Interviewer: The target is a Streptomyces phosphotransferase family protein, and the binder a 65-residue minibinder.

Target: MTSPAPWPAKPQYASAVRRPTEVFSDPRLSGCEILFGATGMPLASTGRNAIVFAARTRQDERVAIRCMSREPASGGERYRALTAHRHAQPVDHGTPLVEAEWIEQGIRLSGRWWPLVLMPWIEGKLLDEAVSDLCGDRTALHHLIGNWRVVMGQLASSRICHGDLQHGNIIVGDDLRLVLVDLDAVWVPFAAQLTPGEFGHRNYQHPHRDISHWGPGADAFPALVILLSLRAVAADPSLWEARPDGEHLLFSRDDLLAPGRTKIWKSLARSPDTAVRGLAERLAGFCAGPPQAVPPLEDVLRACAAGGPPHPTYATS

Starting design: MSTPELIKTRHVRNPKGEPIRLELFYMTDDDGNQFYLVSAENKRGIAWGPEYPLTDPRPARLLGR

The two are predicted to dock like this:
Amino acid sequence: MTSPAPWPAKPQYASAVRRPTEVFSDPRLSGCEILFGATGMPLASTGRNAIVFAARTRQDERVAIRCMSREPASGGERYRALTAHRHAQPVDHGTPLVEAEWIEQGIRLSGRWWPLVLMPWIEGKLLDEAVSDLCGDRTALHHLIGNWRVVMGQLASSRICHGDLQHGNIIVGDDLRLVLVDLDAVWVPFAAQLTPGEFGHRNYQHPHRDISHWGPGADAFPALVILLSLRAVAADPSLWEARPDGEHLLFSRDDLLAPGRTKIWKSLARSPDTAVRGLAERLAGFCAGPPQAVPPLEDVLRACAAGGPPHPTYATS
Amino acid sequence: MSTPELIKTRHVRNPKGEPIRLELFYMTDDDGNQFYLVSAENKRGIAWGPEYPLTDPRPARLLGR
């Protein structure tokens, strides 16, 4: 039952952005050059709900322009709530979220103005690409793990949840610093009533999650999936080369639906890294239980370390 | 304000063997101009070709006509 959608289709956006002086309201964008890659070069991301264009401003700054092809659940209200929340924080610039600006009358087509999200272009690689480059470099992967813990701690202390943690929303810079992108599912106290329309990436979400799971604990399960995957690869690079595709790190939804019983679970149970074995056992238990029972990442790490000798790199970071 | 019309889809592989979906669209813009637009999509994103006049043979060649 798919009547004509009121929101523009991706091909309509792709055509419209070729005339930036005609279609954009913001002076930063009306003077820009949209960057179409050489033959076959993909855009940074595309999904069911949006298309993202790379552009260069007249000041030679690279930006990302996100255009929605489906109505977002809360429109710009979530972005305004996030901005208000950040401004209410102490003078602390520790949050790893990209600076995203909602422009309500951003792009004109089909006789109407449509919103867009303007972001700086973040230099770096998506998390899965970064792992491919770092596979076999145990020290670098452990630095990345440490940075992941810092990022999760910064979000928690700021009372922010990203809401859609997955490899495609995490950009790794050359210095292994992390920036989180795609803020359409962000939770903050000011937005607690703005439930998102979707639950996040299926290969990262608890197998029994539903919309009621979105809230201050929403990042706990995917944060553990990501941390465990990185640490497991650091301990055994062959796990990365054996994975089926690039739609996940080490776990697919099918693996999460069959905790302890698939090839990856059995491989992790035999990891040379005691922490990988302990975390895998805990993650499998969380998959079998209710989504609400998953503790924050640092509590899981602390409990795992208490079950065996403490490892300095976990307890003091 | 016309919905793009999907004319043809072709599935190919790049030199590394990765699947790419090619799509040919018939477009009418807000001024009533008609043209073809081709997209190439993989898991990571989508690339868009030029806007072709309806008389241009290149879209048909790209889609294997």

How does it sit?

Designer: Its sheet lies against a target helix carrying P11, Q12, A14, S15 and R18, while its loops reach the target's S110 and E129. All structures and outcomes here are computed, with none checked by experiment.

Interviewer: Each mutant alters the baseline, the best binder so far. Take K43→R with W48→E. K43 grazes target D245; W48 packs against target K10, P11, A14, F36 and I51. Improvement or regression?

Designer: A large predicted regression, with no reliable pose. Glutamate probably suits that mostly nonpolar patch poorly.

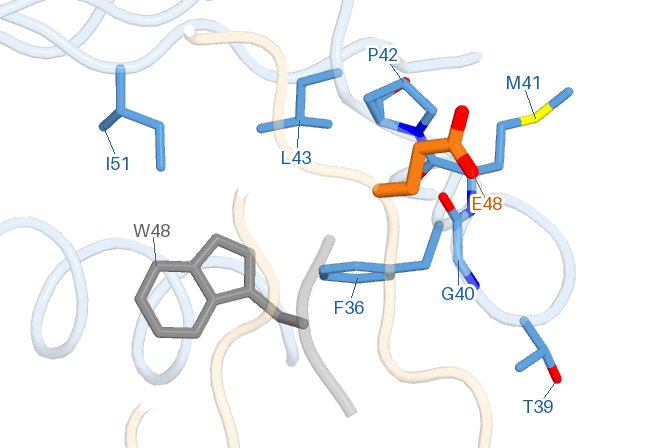
W48→E (old side chain gray, new orange) overlaid on the baseline pose near target F36 and I51 (blue). Only one of the repeated predictions is pictured each time, with dashes for its possible hydrogen bonds; the description keeps to bonds found in a majority of the models.

Interviewer: Does W48→E with P4→E strengthen or weaken binding? P4 rests on target A9, P11 and Q12.

Designer: It is predicted to weaken it greatly, and placement is uncertain. Both mutations put charge where nonpolar rings sat, a likely cost.

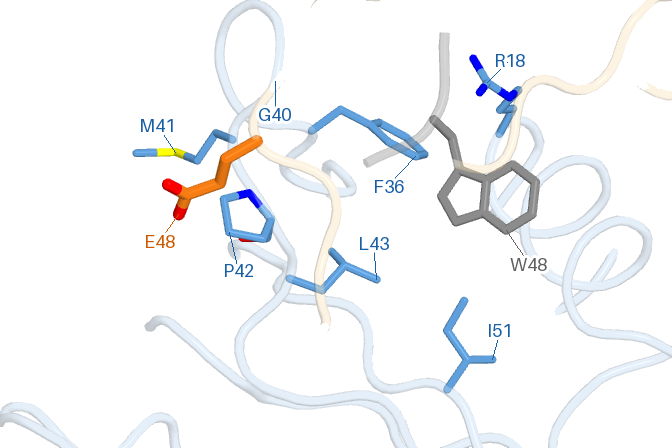
W48→E overlaid on the baseline pose near target F36, L43 and I51.

Interviewer: Where does D30→Y with P50→W stand? D30 hydrogen-bonds from a loop to target S110's backbone; P50 brushes target R18.

Designer: Far behind the baseline in predicted binding, with no dependable pose. Losing that bond or adding bulk could be responsible.

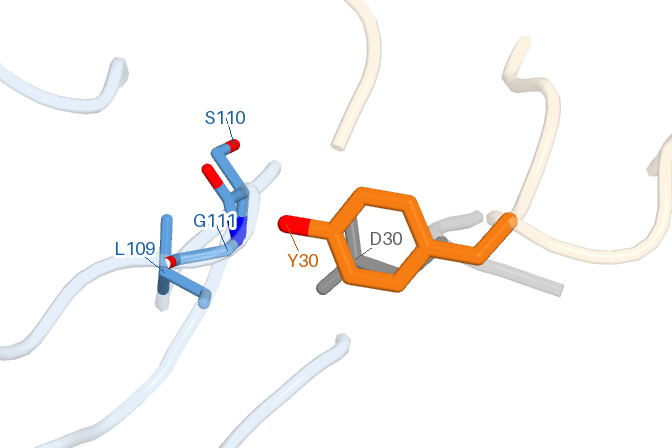
D30→Y overlaid on the baseline pose near target S110.

Interviewer: Would L37→E with G45→F compromise the hold? L37 sits on target P11; G45 skims target P42 and L43.

Designer: Yes, severely, in the prediction, which settles on no pose. Charge against proline may be unfavorable, or phenylalanine may crowd the strand.

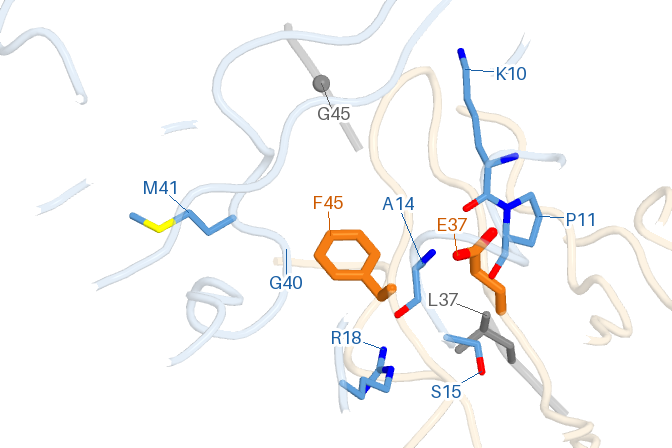
G45→F and L37→E overlaid on the baseline pose near target P11 and M41.

Interviewer: Is L37→E an improvement or a regression alongside D30→N, which alters the link to target S110?

Designer: A large modelled regression, again without a credible pose. The recurring glutamate is suspect, though never isolated.

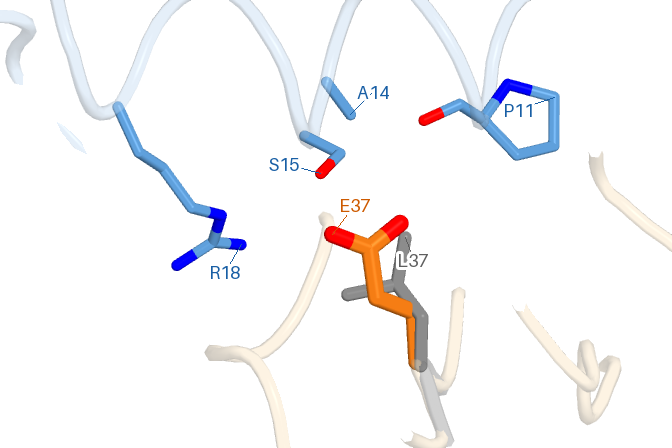
L37→E overlaid on the baseline pose near target P11 and A14.

Interviewer: M27 packs on target P11 and Q12. Binder E51 hydrogen-bonds to target S15 and salt-bridges to R18. Does M27→R with E51→G strengthen or weaken binding?

Designer: It should weaken it sharply, by prediction, and the pose is unresolved. Glycine cannot make those side-chain bonds, and arginine brings charge beside the proline.

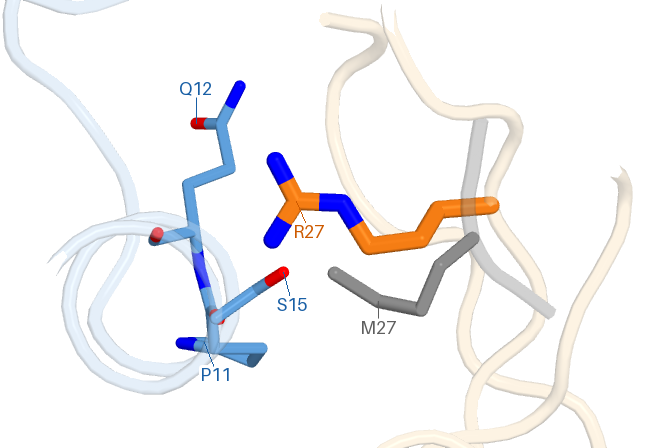
M27→R overlaid on the baseline pose near target P11 and Q12.

Interviewer: Where does N42→D with I46→L land? N42 has no lasting contact; I46 grazes target L43 and I51.

Designer: Far behind, as computed, with no trustworthy pose. Such sparse contacts don't explain it.

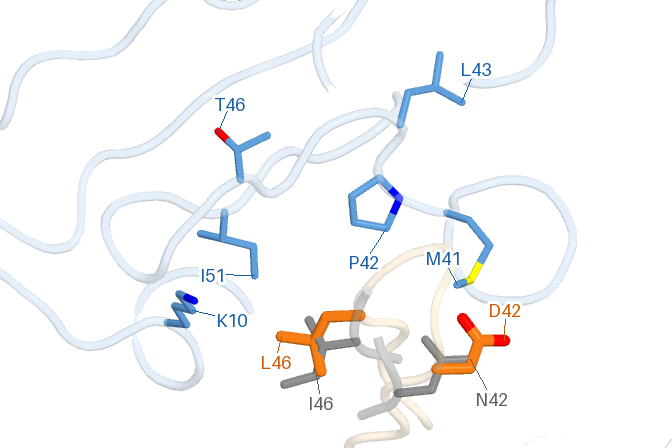
I46→L and N42→D near target L43 and I51.

Interviewer: Would R44→I with E51→P compromise the hold? These binder residues pair with target E129 and R18, respectively.

Designer: Yes, the predicted hold loosens, and placement is unclear. Neither replacement can form a salt bridge, and proline may distort the strand.

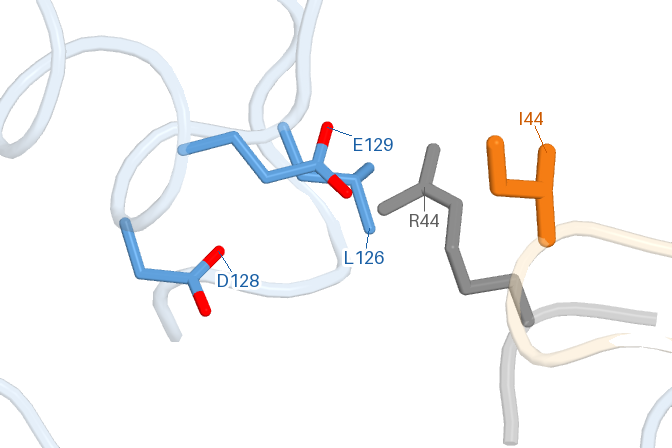
R44→I near target D128 and E129.

Interviewer: Consider P4→Y with W48→Y, at the rings packing around target P11. Improvement or regression?

Designer: A predicted improvement, and the new baseline. Y4 retains target A9, P11 and Q12, while Y48 keeps only P11 and A14. Binder S2 gains a hydrogen bond to target Q12, though binder D31 nears the similarly charged target E22. Uncharged rings plausibly suit this surface, but neither earns separate credit.

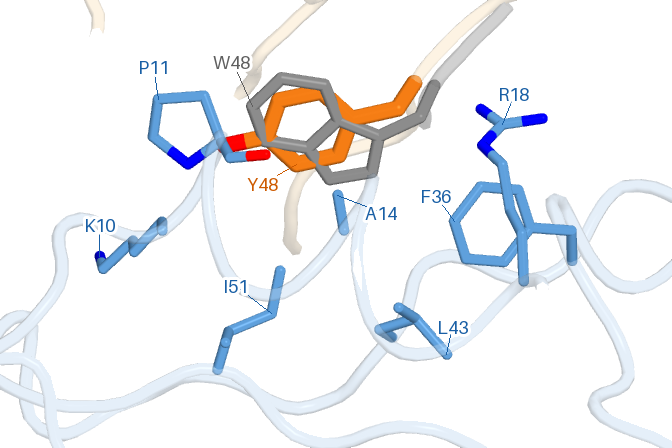
W48→Y near target P11 and A14.

Interviewer: Does S2→P with F25→Y strengthen or weaken binding? S2 hydrogen-bonds to target Q12 and S110; F25 touches target P11.

Designer: Predicted binding weakens greatly, with no convincing pose. Proline lacks serine's hydroxyl and backbone NH, and tyrosine's hydroxyl may fit badly.

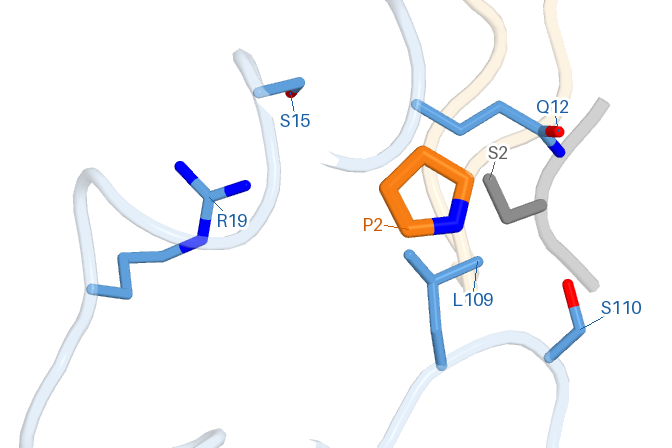
S2→P overlaid on the baseline pose near target Q12 and S110.

Interviewer: Where does G49→Y with P50→L stand? G49's backbone hydrogen-bonds to target R18, which P50 only brushes.

Designer: Ahead in predicted binding, so both carry forward. Y49 keeps that bond and packs on target A14 and I51; L50 stays peripheral. The binder shifts: Y48 leaves target P11 and A14, while binder E41 and G45 gain hydrogen bonds to target T46. The added packing and bonds probably outweigh the loss.

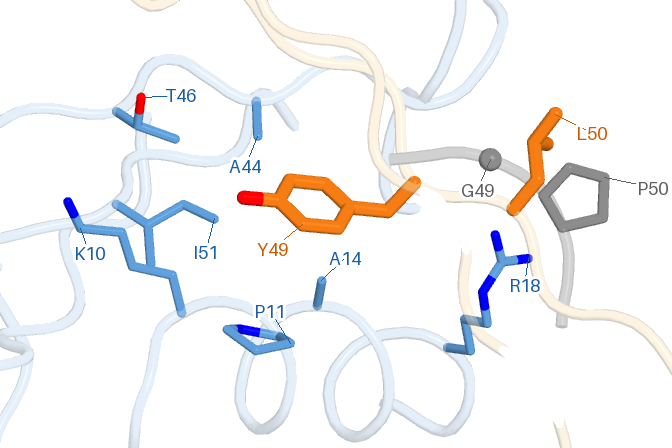
G49→Y and P50→L near target A14, R18 and I51.

Interviewer: Would L37→M with R61→E compromise the hold? L37 touches target P11; R61, in the binder's helix, has no regular partner.

Designer: Unlikely; the modelled hold tightens, making this the baseline. M37 reaches target P11, A14 and S15. Binder Y49 gains target P11, while binder F35 loses its packing on S15. Flexible, uncharged methionine may follow the target helix better, though E61, still without steady contact, could contribute.

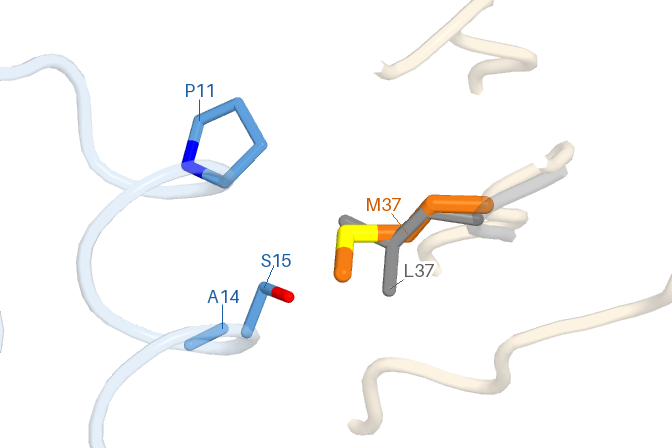
L37→M near target P11, A14 and S15.

Interviewer: Is F25→M with E51→F an improvement or a regression? The originals contact target P11, and S15 and R18, respectively.

Designer: A predicted regression. M25 still meets P11, and F51 packs on S15 and R18, but without the hydrogen bond or salt bridge. Binder M37 also loses target A14, and Y49 loses P11. Packing seemingly cannot replace those polar links.

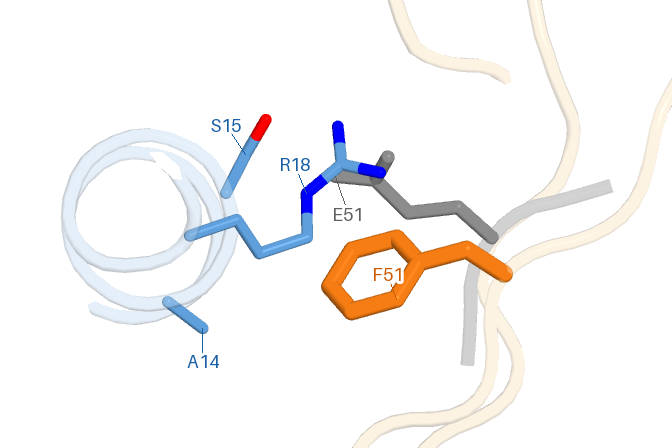
E51→F near target S15 and R18.

Interviewer: Does R44→E with E51→M strengthen or weaken binding? R44 now bridges to target D128 and E129, and E51 still to R18.

Designer: It weakens it greatly in the prediction. E44 loses steady contact, presumably repelled by the acids, and M51 merely packs on target S15 and R18.

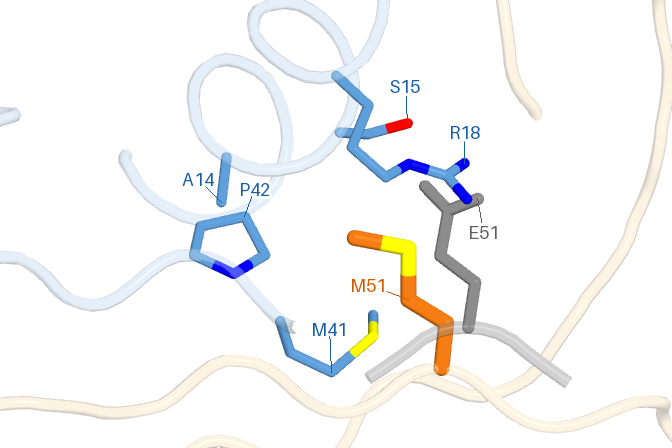
E51→M near target S15 and R18.

Interviewer: Where does Y4→Q with D29→E stand? Y4 covers target A9, P11 and Q12; D29 salt-bridges to target R19.

Designer: Far behind in computed binding, although binder D31 no longer sits near target E22. E29 preserves the bridge, while Q4 loses P11, so the missing ring is the likelier cause.

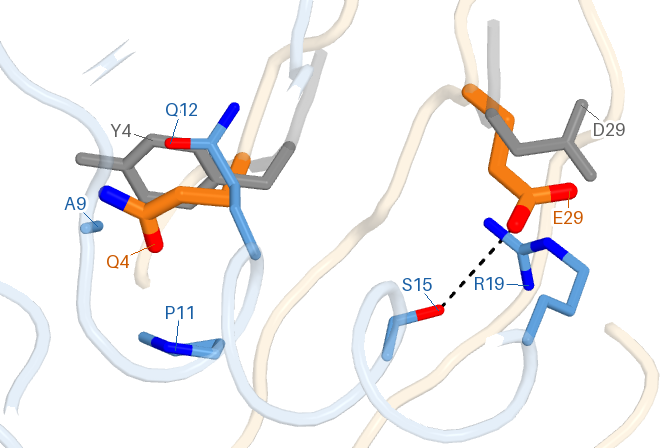
Y4→Q and D29→E near target P11, Q12 and R19.

Interviewer: Would D30→H with F35→Y compromise the hold? D30 bonds to target S110's backbone; F35 now just grazes target S15.

Designer: Yes, badly, as predicted. H30 scarcely reaches S110. Y35 gains a hydrogen bond to S15, binder S2 gains one to S110, and D31 leaves target E22, but these apparently cannot offset losing the aspartate's bond.

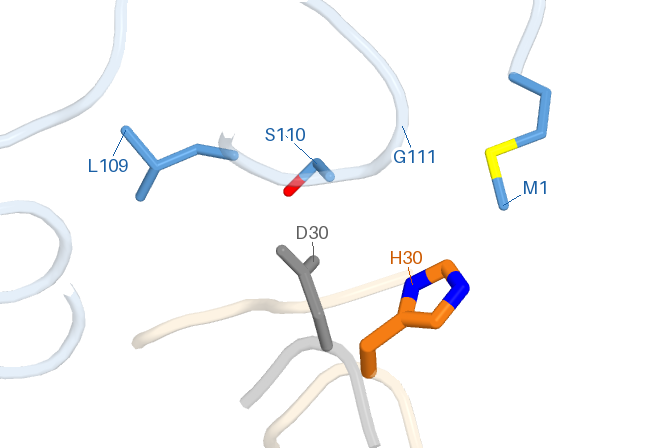
D30→H near target S110.

Interviewer: Which design is best overall?

Designer: The one carrying P4→Y, L37→M, W48→Y, G49→Y, P50→L and R61→E. It is predicted to bind far better than the start, with a confidently modelled interface.

Final design: MSTYELIKTRHVRNPKGEPIRLELFYMTDDDGNQFYMVSAENKRGIAYYLEYPLTDPRPAELLGR

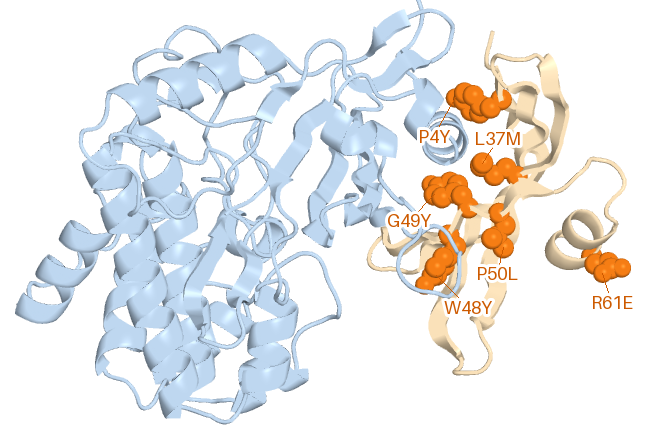
The final complex, target pale blue and binder pale orange, with mutated side chains as orange spheres.

Interviewer: What does this target want?

Designer: The predictions favor aromatic or nonpolar side chains around target P11, supplied by binder Y4, F25, M27, M37 and Y49, with Y48 against target M41 and L43. Around that core, they favor complementary charges: binder E51 and D29 for target R18 and R19, and binder R44 and K43 for target D128, E129 and D245. Binder S2 and D30 supply hydrogen bonds around target Q12 and S110, while binder G45 and A47 pair their backbones with target T46 and A44.

They argue against charge at binder positions 4, 27, 37 and 48, and against replacing S2, D30, R44 or E51. Since every mutant changes two residues, these preferences remain inferences.